Side-chain swaps in a nanobody modelled against ribonuclease VapC

The starting design is a 114-residue nanobody that sits against helices and loops of ribonuclease VapC from Verrucomicrobiota, using all three complementarity-determining regions (CDRs) and part of its framework. All structures and binding effects described here are computed rather than measured. Residues are numbered sequentially along each chain, without an antibody numbering scheme.

Target sequence: MILDTCALLWLPSGDPRLTPQARERLAAERTVSFCAISAFEIALKVRDRKLELPLPPARWVRAMVDHYGLTEIPLDAELCAAAAALPPYHRDPADRFIIAAAQRLRLPVVTVDQRFAAYGVELVH

Starting design: QVQLQESGGGLVQAGGSLRLSCAASGSTFVLNWMGWYRQAPGKQREFVAISLGSNEYYAGSVKGRFTISRDNAKNTVYLQMNSLEPEDTAVYYCNVWLLGKNYWGQGTQVTVSA

A model of the two together, with the target as the first chain:
């Protein structure tokens, strides 16, 4: 199961937009992943003062990986090309990487963004 | 609406110890991220220690001397400060990070005399 950027932020903050059902399913999962592009998006939001973090973004992400046992999905050339080639149902570059990763790995995405479903990705929310 | 109350600050001689406490109230959400920061006169507020569930993270300058701990039943976080140095003199602030926002206590003064 792959966390989108919002779900990654909601997990440690106790945000109810990550539902009890989603939290229960996450706790039952053997492997919970996030795409490396989410770290970039978080760092931009912090730089732009659209998000507060208690640590610098890179240290915050490392704490999340350590605490929740997260698996980072790296951006390789094949993933980047796949994200660029996606049909234009969803235009946010960061989300396109997450969609491409979910398609390659055949994993559901923890997200509230219904546009992910247009790519045949299972949503958990 | 999270309210934080620090206690345990004071004056201590170099090499001494203090224990800070911070009680959190007013939240209906789980307080997973709790921590300590400090601000010395004329300096920016800096990270000291963070508790995230059962994990602990420390600034390099305090690692091995300070220990963060928590009591989830009381929504309380502690900072045990050992081998205190004059450079540890600062106002110490309790922190909660919740729903993408930082919440701060009023601060408690720690003064370490030579």
């Amino acid at each position: 199961m792959i966390l989108d950027t919002c779900a990654l932020l909601w997990l440690p903050s106790g945000d109810p937009r990550l539902t009890p059902q989603a939290r229960e399913r996450l706790a039952a999962e053997r492997t919970v992943s996030f795409c490396a592009i989410s770290a970039f998006e978080i760092a931009l939001k912090v730089r732009d003062r659209k998000l507060e973090l208690p640590l610098p973004p890179a240290r915050w992400v490392r704490a999340m990986v350590d605490h929740y046992g997260l698996t980072e999905i790296p951006l390789d050339a094949e993933l980047c090309a796949a994200a660029a080639a996606l049909p234009p149902y969803h235009r946010d570059p960061a989300d396109r990487f997450i969609i491409a990763a979910a398609q390659r790995l055949r994993l559901p995405v923890v997200t509230v963004d219904q546009r992910f479903a247009a790519y045949g990705v299972e949503l958990v929310h | 609406q999270v309210q934080l109350q620090e206690s345990g600050g004071g004056l201590v001689q170099a090499g001494g110890s203090l224990r800070l406490s911070c009680a959190a109230s007013g939240s209906t959400f789980v307080l997973n991220w709790m921590g300590w920061y400090r601000q010395a006169p004329g300096k920016q507020r800096e990270f000291v220690a963070i508790s995230l569930g059962s994990n602990e993270y420390y600034a390099g300058s305090v690692k091995g001397r300070f220990t963060i701990s928590r009591d989830n039943a009381k929504n309380t976080v502690y900072l045990q400060m050992n081998s205190l140095e004059p450079e540890d003199t600062a106002v110490y602030y309790c922190n909660v990070w919740l729903l993408g926002k930082n919440y701060w206590g009023q601060g408690t003064q720690v003064t370490v005399s030579a």

Binder W33 and W97 both lie against target P54 and W60, while framework residues Y37 and F47 meet target P54, L55 and R59. CDR2 extends over target A63 and H67, and CDR3 forms hydrogen bonds with target E52. Each step applies one or two swaps to the best design so far and is judged against it.

Step 1 combines W33V in CDR1 with W97F in CDR3. W33 touches target P54, L55 and W60, while W97 touches target P12, S13, L53, P54 and W60 and hydrogen-bonds to the E52 backbone. The modelled interface deteriorates sharply, and no reliable binding mode emerges. Shrinking both tryptophans probably removes too much nonpolar surface.

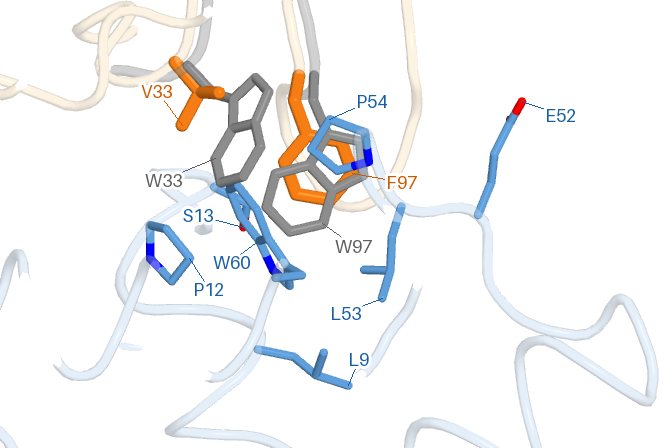
W33V and W97F near target P12, P54 and W60, with old side chains gray, new ones orange and target residues blue. Dashes in these pictures mark polar contacts in a single prediction; the text goes by what most predictions agree on, which may be fewer bonds.

Step 2 pairs W33M, at the same site over target P54, L55 and W60, with G53Y, at a CDR2 glycine that grazes target H67. The pair is predicted to be highly deleterious. The nanobody cannot be placed with confidence, which could reflect either the lost ring or the added bulk.

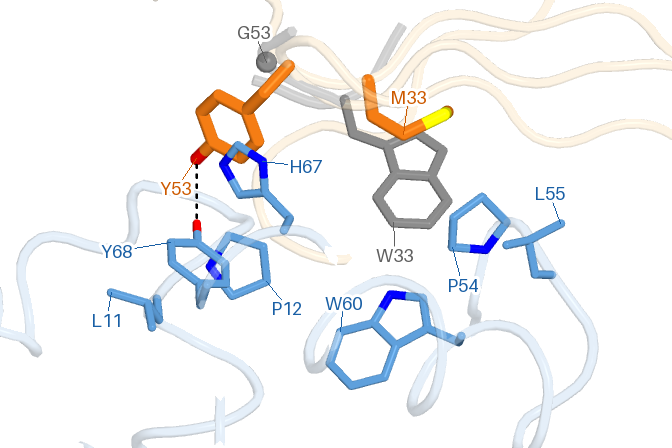
W33M and G53Y with target P54, L55, W60 and H67.

In step 3, W33F changes the ring facing target P54, L55 and W60, and L99N replaces a CDR3 leucine resting on target D15. The modelled interface improves, and both swaps are kept. F33 meets target P12, P54 and W60, whereas N99 only brushes the surface. Binder I50, L52 and L98 gain contacts with target P54, A63 and S13, respectively, although W97 loses S13. The smaller ring may let its neighbours settle closer, but the two swaps' contributions cannot be separated.

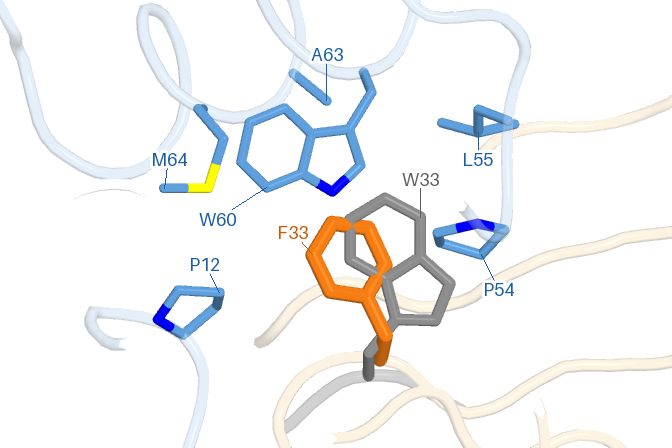
W33F among target P12, P54, L55 and W60.

Step 4 makes the single swap L52N in CDR2, where the leucine lies against target A63 and H67. This variant is expected to be a much weaker binder and finds no dependable orientation. A short polar amide is probably a poor cover for this largely nonpolar helix face.

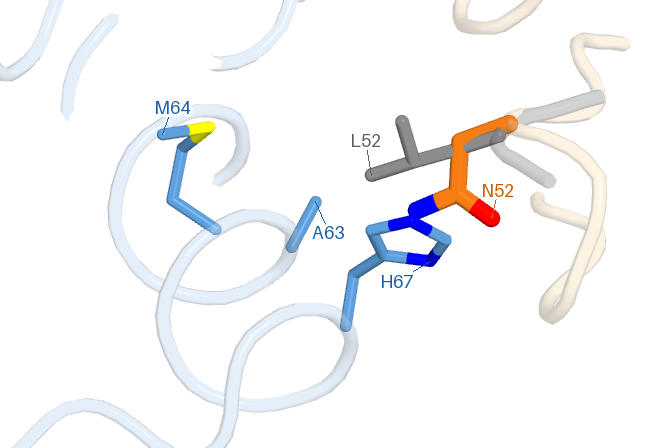
L52N beside target A63, M64 and H67.

Step 5 introduces N102S in CDR3. The asparagine hydrogen-bonds to target E52 through its backbone and to the target L53 backbone through its side chain. The swap is predicted to be severely damaging, leaving the complex undefined. Serine is also polar but may be too short to reach that backbone.

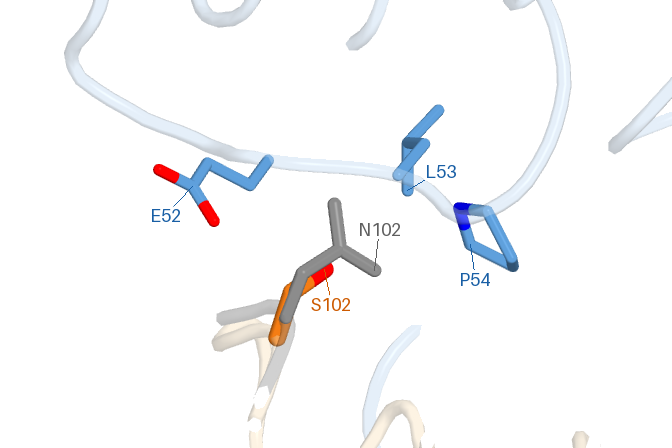
N102S next to target E52, L53 and P54.

Step 6 applies F33L over target P12, P54 and W60, along with Y57S at a CDR2 tyrosine that covers target A63. The design underperforms badly in silico and yields no trustworthy structure. Losing two broad aromatic surfaces is a plausible cause, though either loss might dominate.

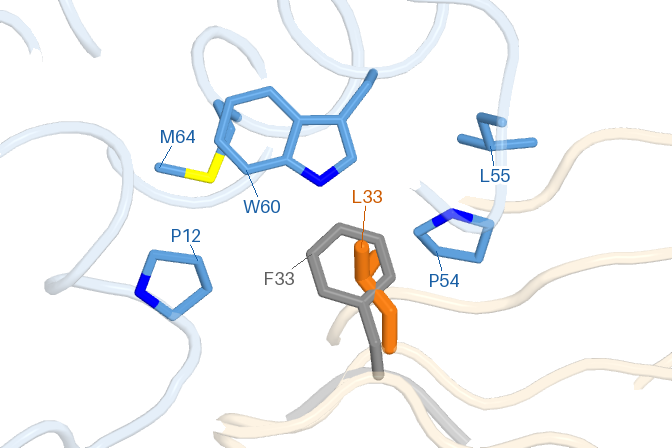
F33L facing target P12, P54 and W60.

Step 7 brings V30T in CDR1 and G53D in CDR2, at residues that only skim target S13 and H67, respectively. The modelled interface deteriorates greatly, with no convincing placement of the nanobody. Such light contacts do not explain the result, although CDR2 may need the backbone freedom of glycine.

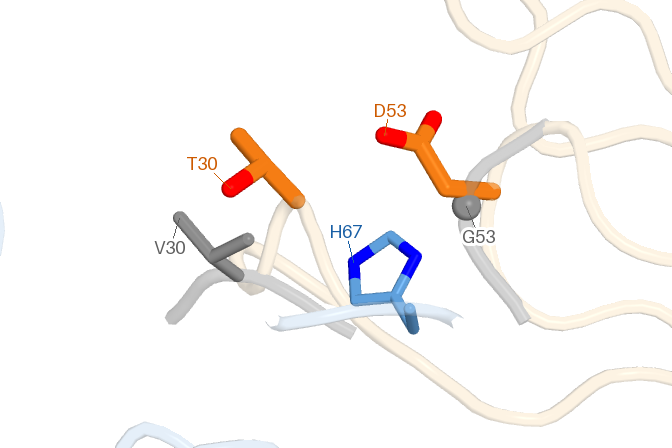
V30T and G53D, shown with target H67.

Step 8 joins L31N, at a CDR1 position with no steady target contact, to L52F, where the leucine touches target A63 and H67. The combination is predicted to be beneficial and is carried forward. F52 keeps those partners and adds target P12, M64 and Y68. N31 hydrogen-bonds to target H67 and Y68, and its backbone pairs with that of target S13, while binder N32 shifts from target P12 to S13. The ring probably fills the site more completely, and the new hydrogen bonds may also contribute.

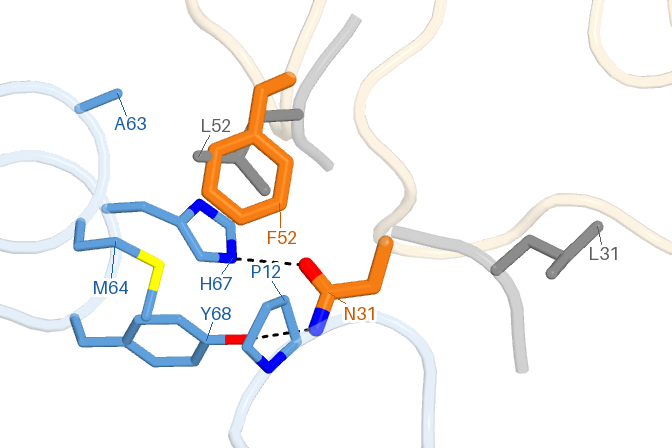
L31N and L52F near target P12, A63, M64, H67 and Y68.

Step 9 makes two CDR2 swaps, I50L and Y58W. I50 touches target L55, and the Y58 backbone hydrogen-bonds to target R59. The change is predicted to be neutral and is not retained. L50 adds target P54, but W58 only grazes target R59, and binder F33 loses target L55 and M64. The gains and losses may cancel.

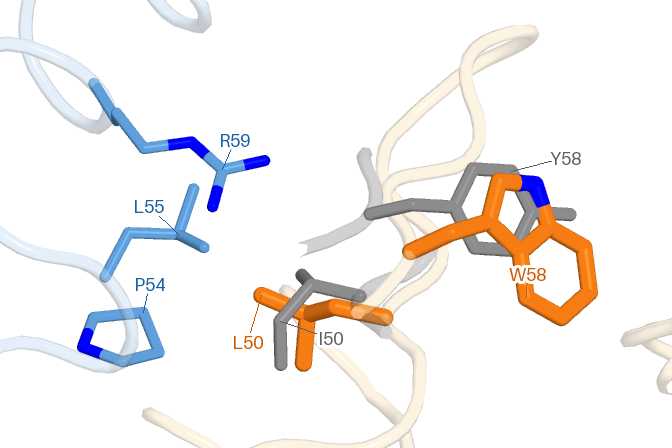
I50L and Y58W alongside target P54, L55 and R59.

Step 10 restores two starting residues through F33W and N99L. At this point F33 touches target P12, P54, L55, W60, A63 and M64, and N99 touches target D15. The variant underperforms in silico. W33 misses target L55 and M64, and although L99 gains a backbone hydrogen bond to target S13, binder N31 and N32 lose their bonds to that serine. As in step 3, phenylalanine seems the better fit, but the same two positions have again changed together.

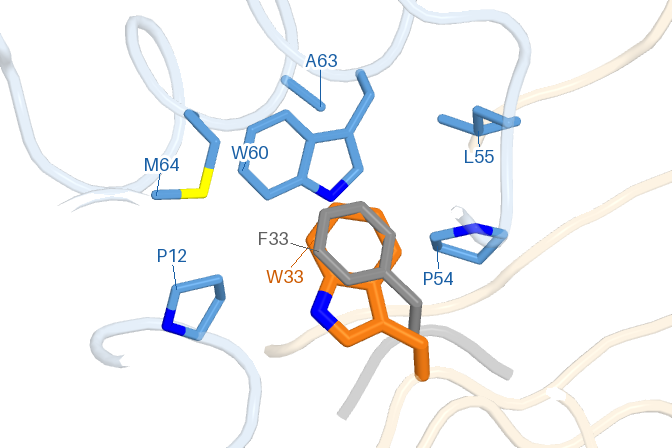
F33W among target P12, P54, L55, W60, A63 and M64.

Step 11 is G100L, at a CDR3 glycine in marginal contact with target E52. The swap is predicted to be advantageous and joins the best design so far. L100 reaches target L9 and L51, covering a hydrophobic patch that glycine has no side chain to exploit. This apparently outweighs the loss of binder W97's backbone hydrogen bond to target S13 and binder N99's contact with target D15.

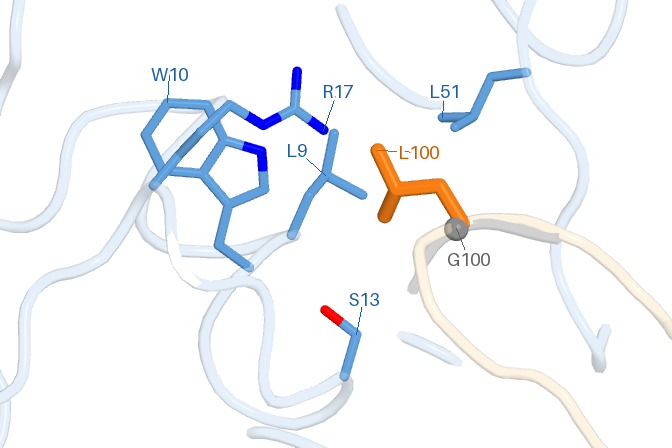
G100L near target L9, W10, R17 and L51.

Step 12 combines F33L, in the site lined by target P12, P54, L55, W60, A63 and M64, with L100R over target L9 and L51. A far weaker binder is expected. L33 retains only target P54 and M64, while R100 still lies on both leucines but brings its positive charge close to target R17. Poor filling and charge repulsion are both likely contributors.

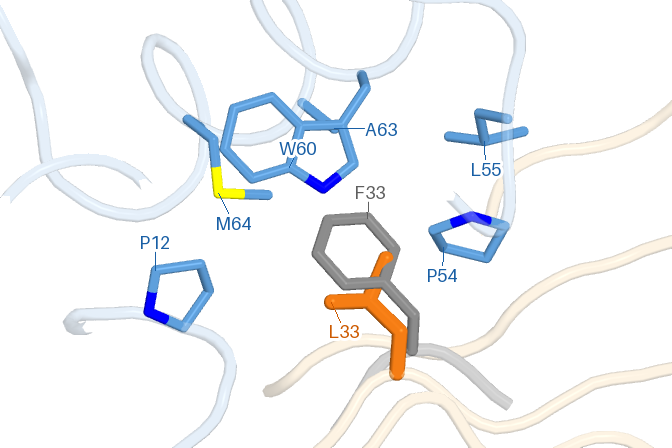
F33L with target P12, P54, W60 and M64.

Step 13 applies F52R alone, replacing the ring that spans target P12, A63, M64, H67 and Y68. The modelled interface deteriorates. R52 touches target P12 and hydrogen-bonds to H67 and Y68 but gives up A63 and M64, and binder F33 loses target P12 and M64. The long side chain seems to occupy part of the site, without its hydrogen bonds making up for the lost packing.

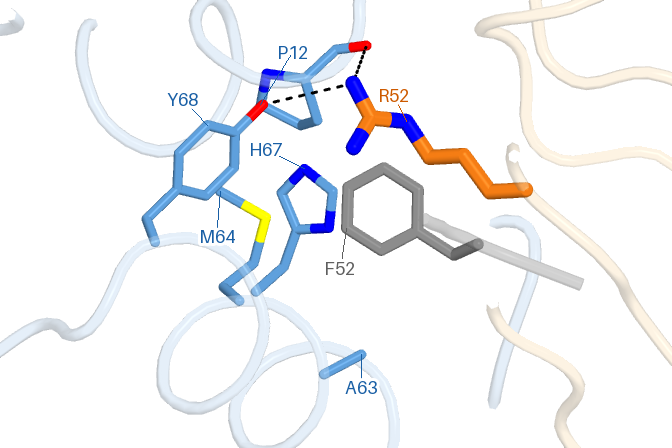
F52R beside target P12, A63, M64, H67 and Y68.

In step 14, F52S replaces the same ring on the target helix, and A59S alters a CDR2 alanine that lightly touches target R59. Together they are predicted to be strongly deleterious. S52 scarcely reaches target H67, S59 makes no stable contact, and binder F33 and Y57 both lose target L55. A new hydrogen bond from binder S54 to target H67 appears to be little compensation for the vacated space.

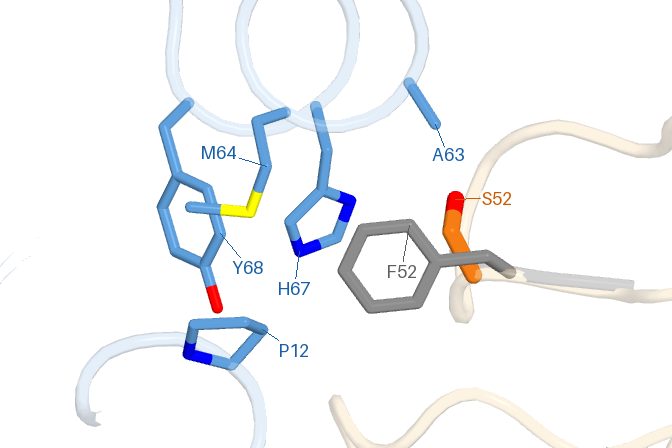
F52S opposite target A63, M64, H67 and Y68.

Step 15 pairs F52D, again beside target A63, M64, H67 and Y68, with Y57F, where the tyrosine rests on target L55 and A63. The design underperforms by a wide margin in silico, and its position on the target is uncertain. Burying a short, charged side chain is the likelier problem, although the missing hydroxyl is not tested separately.

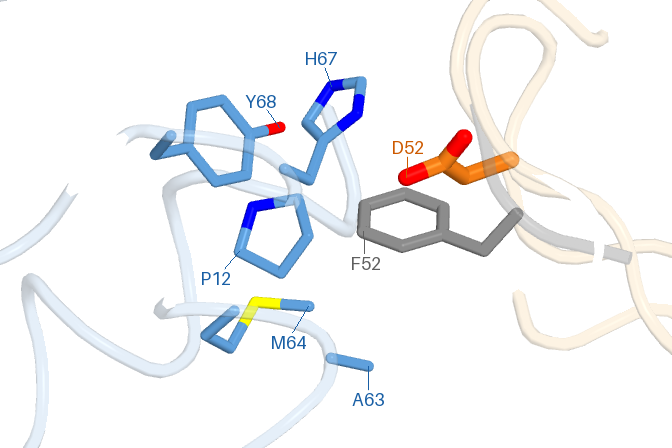
F52D near target P12, M64, H67 and Y68.

Step 16 makes W97F on its own. The tryptophan contacts target P12, L53, P54 and W60 and hydrogen-bonds to the E52 backbone. The result is expected to be a weaker binder. F97 keeps only target L53 and P54, and binder N102 also loses its bond to target E52. Phenylalanine lacks both the reach and the NH donor of the indole ring, which probably accounts for the difference.

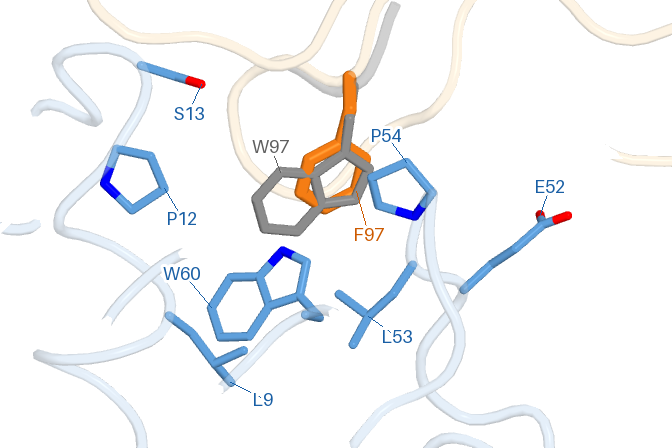
W97F among target P12, E52, L53, P54 and W60.

Step 17 changes adjacent CDR2 residues through F52I and G53A. The ring covers target P12, A63, M64, H67 and Y68, and the glycine just brushes H67. The pair is predicted to be very damaging. I52 contacts only target H67, which A53 still hardly touches. Hydrophobicity alone may be insufficient when the side chain is short and branched, and replacing glycine may also distort the loop.

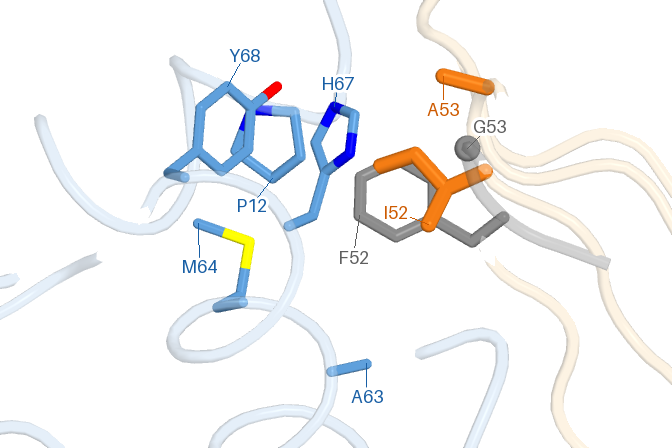
F52I and G53A beside target A63, M64, H67 and Y68.

The best design overall is the one from step 11, which carries L31N, W33F, L52F, L99N and G100L. It far outperforms the starting design in silico, and its interface is predicted with confidence.

Final design: QVQLQESGGGLVQAGGSLRLSCAASGSTFVNNFMGWYRQAPGKQREFVAISFGSNEYYAGSVKGRFTISRDNAKNTVYLQMNSLEPEDTAVYYCNVWLNLKNYWGQGTQVTVSA

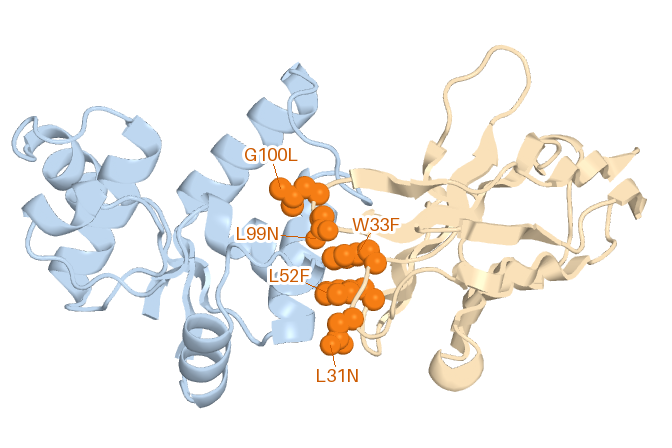
The whole final complex, with the target pale blue, the binder pale orange and side chains that differ from the start as orange spheres.

Against this target, the predictions favor an aromatic core with each ring matched to its site. Binder position 33 prefers phenylalanine among target P12, P54, L55, W60, A63 and M64, although it is never varied alone. Position 52 suits phenylalanine against the target helix bearing A63, M64, H67 and Y68. Position 97 prefers tryptophan, which both reaches target W60 and donates a hydrogen bond to the E52 backbone.

Around this core, the predictions favor leucine at binder position 100, over target L9 and L51, and asparagine at 102, bonded to the target L53 backbone. Binder Y37, F47, I50, Y57 and Y58 complete the interface, though their individual importance is not established. The models disfavor smaller side chains in the core, polar or charged ones at 52, and serine at 102. With less certainty, because the evidence comes from paired swaps, they also argue against replacing binder G53 or placing a positive charge near target R17.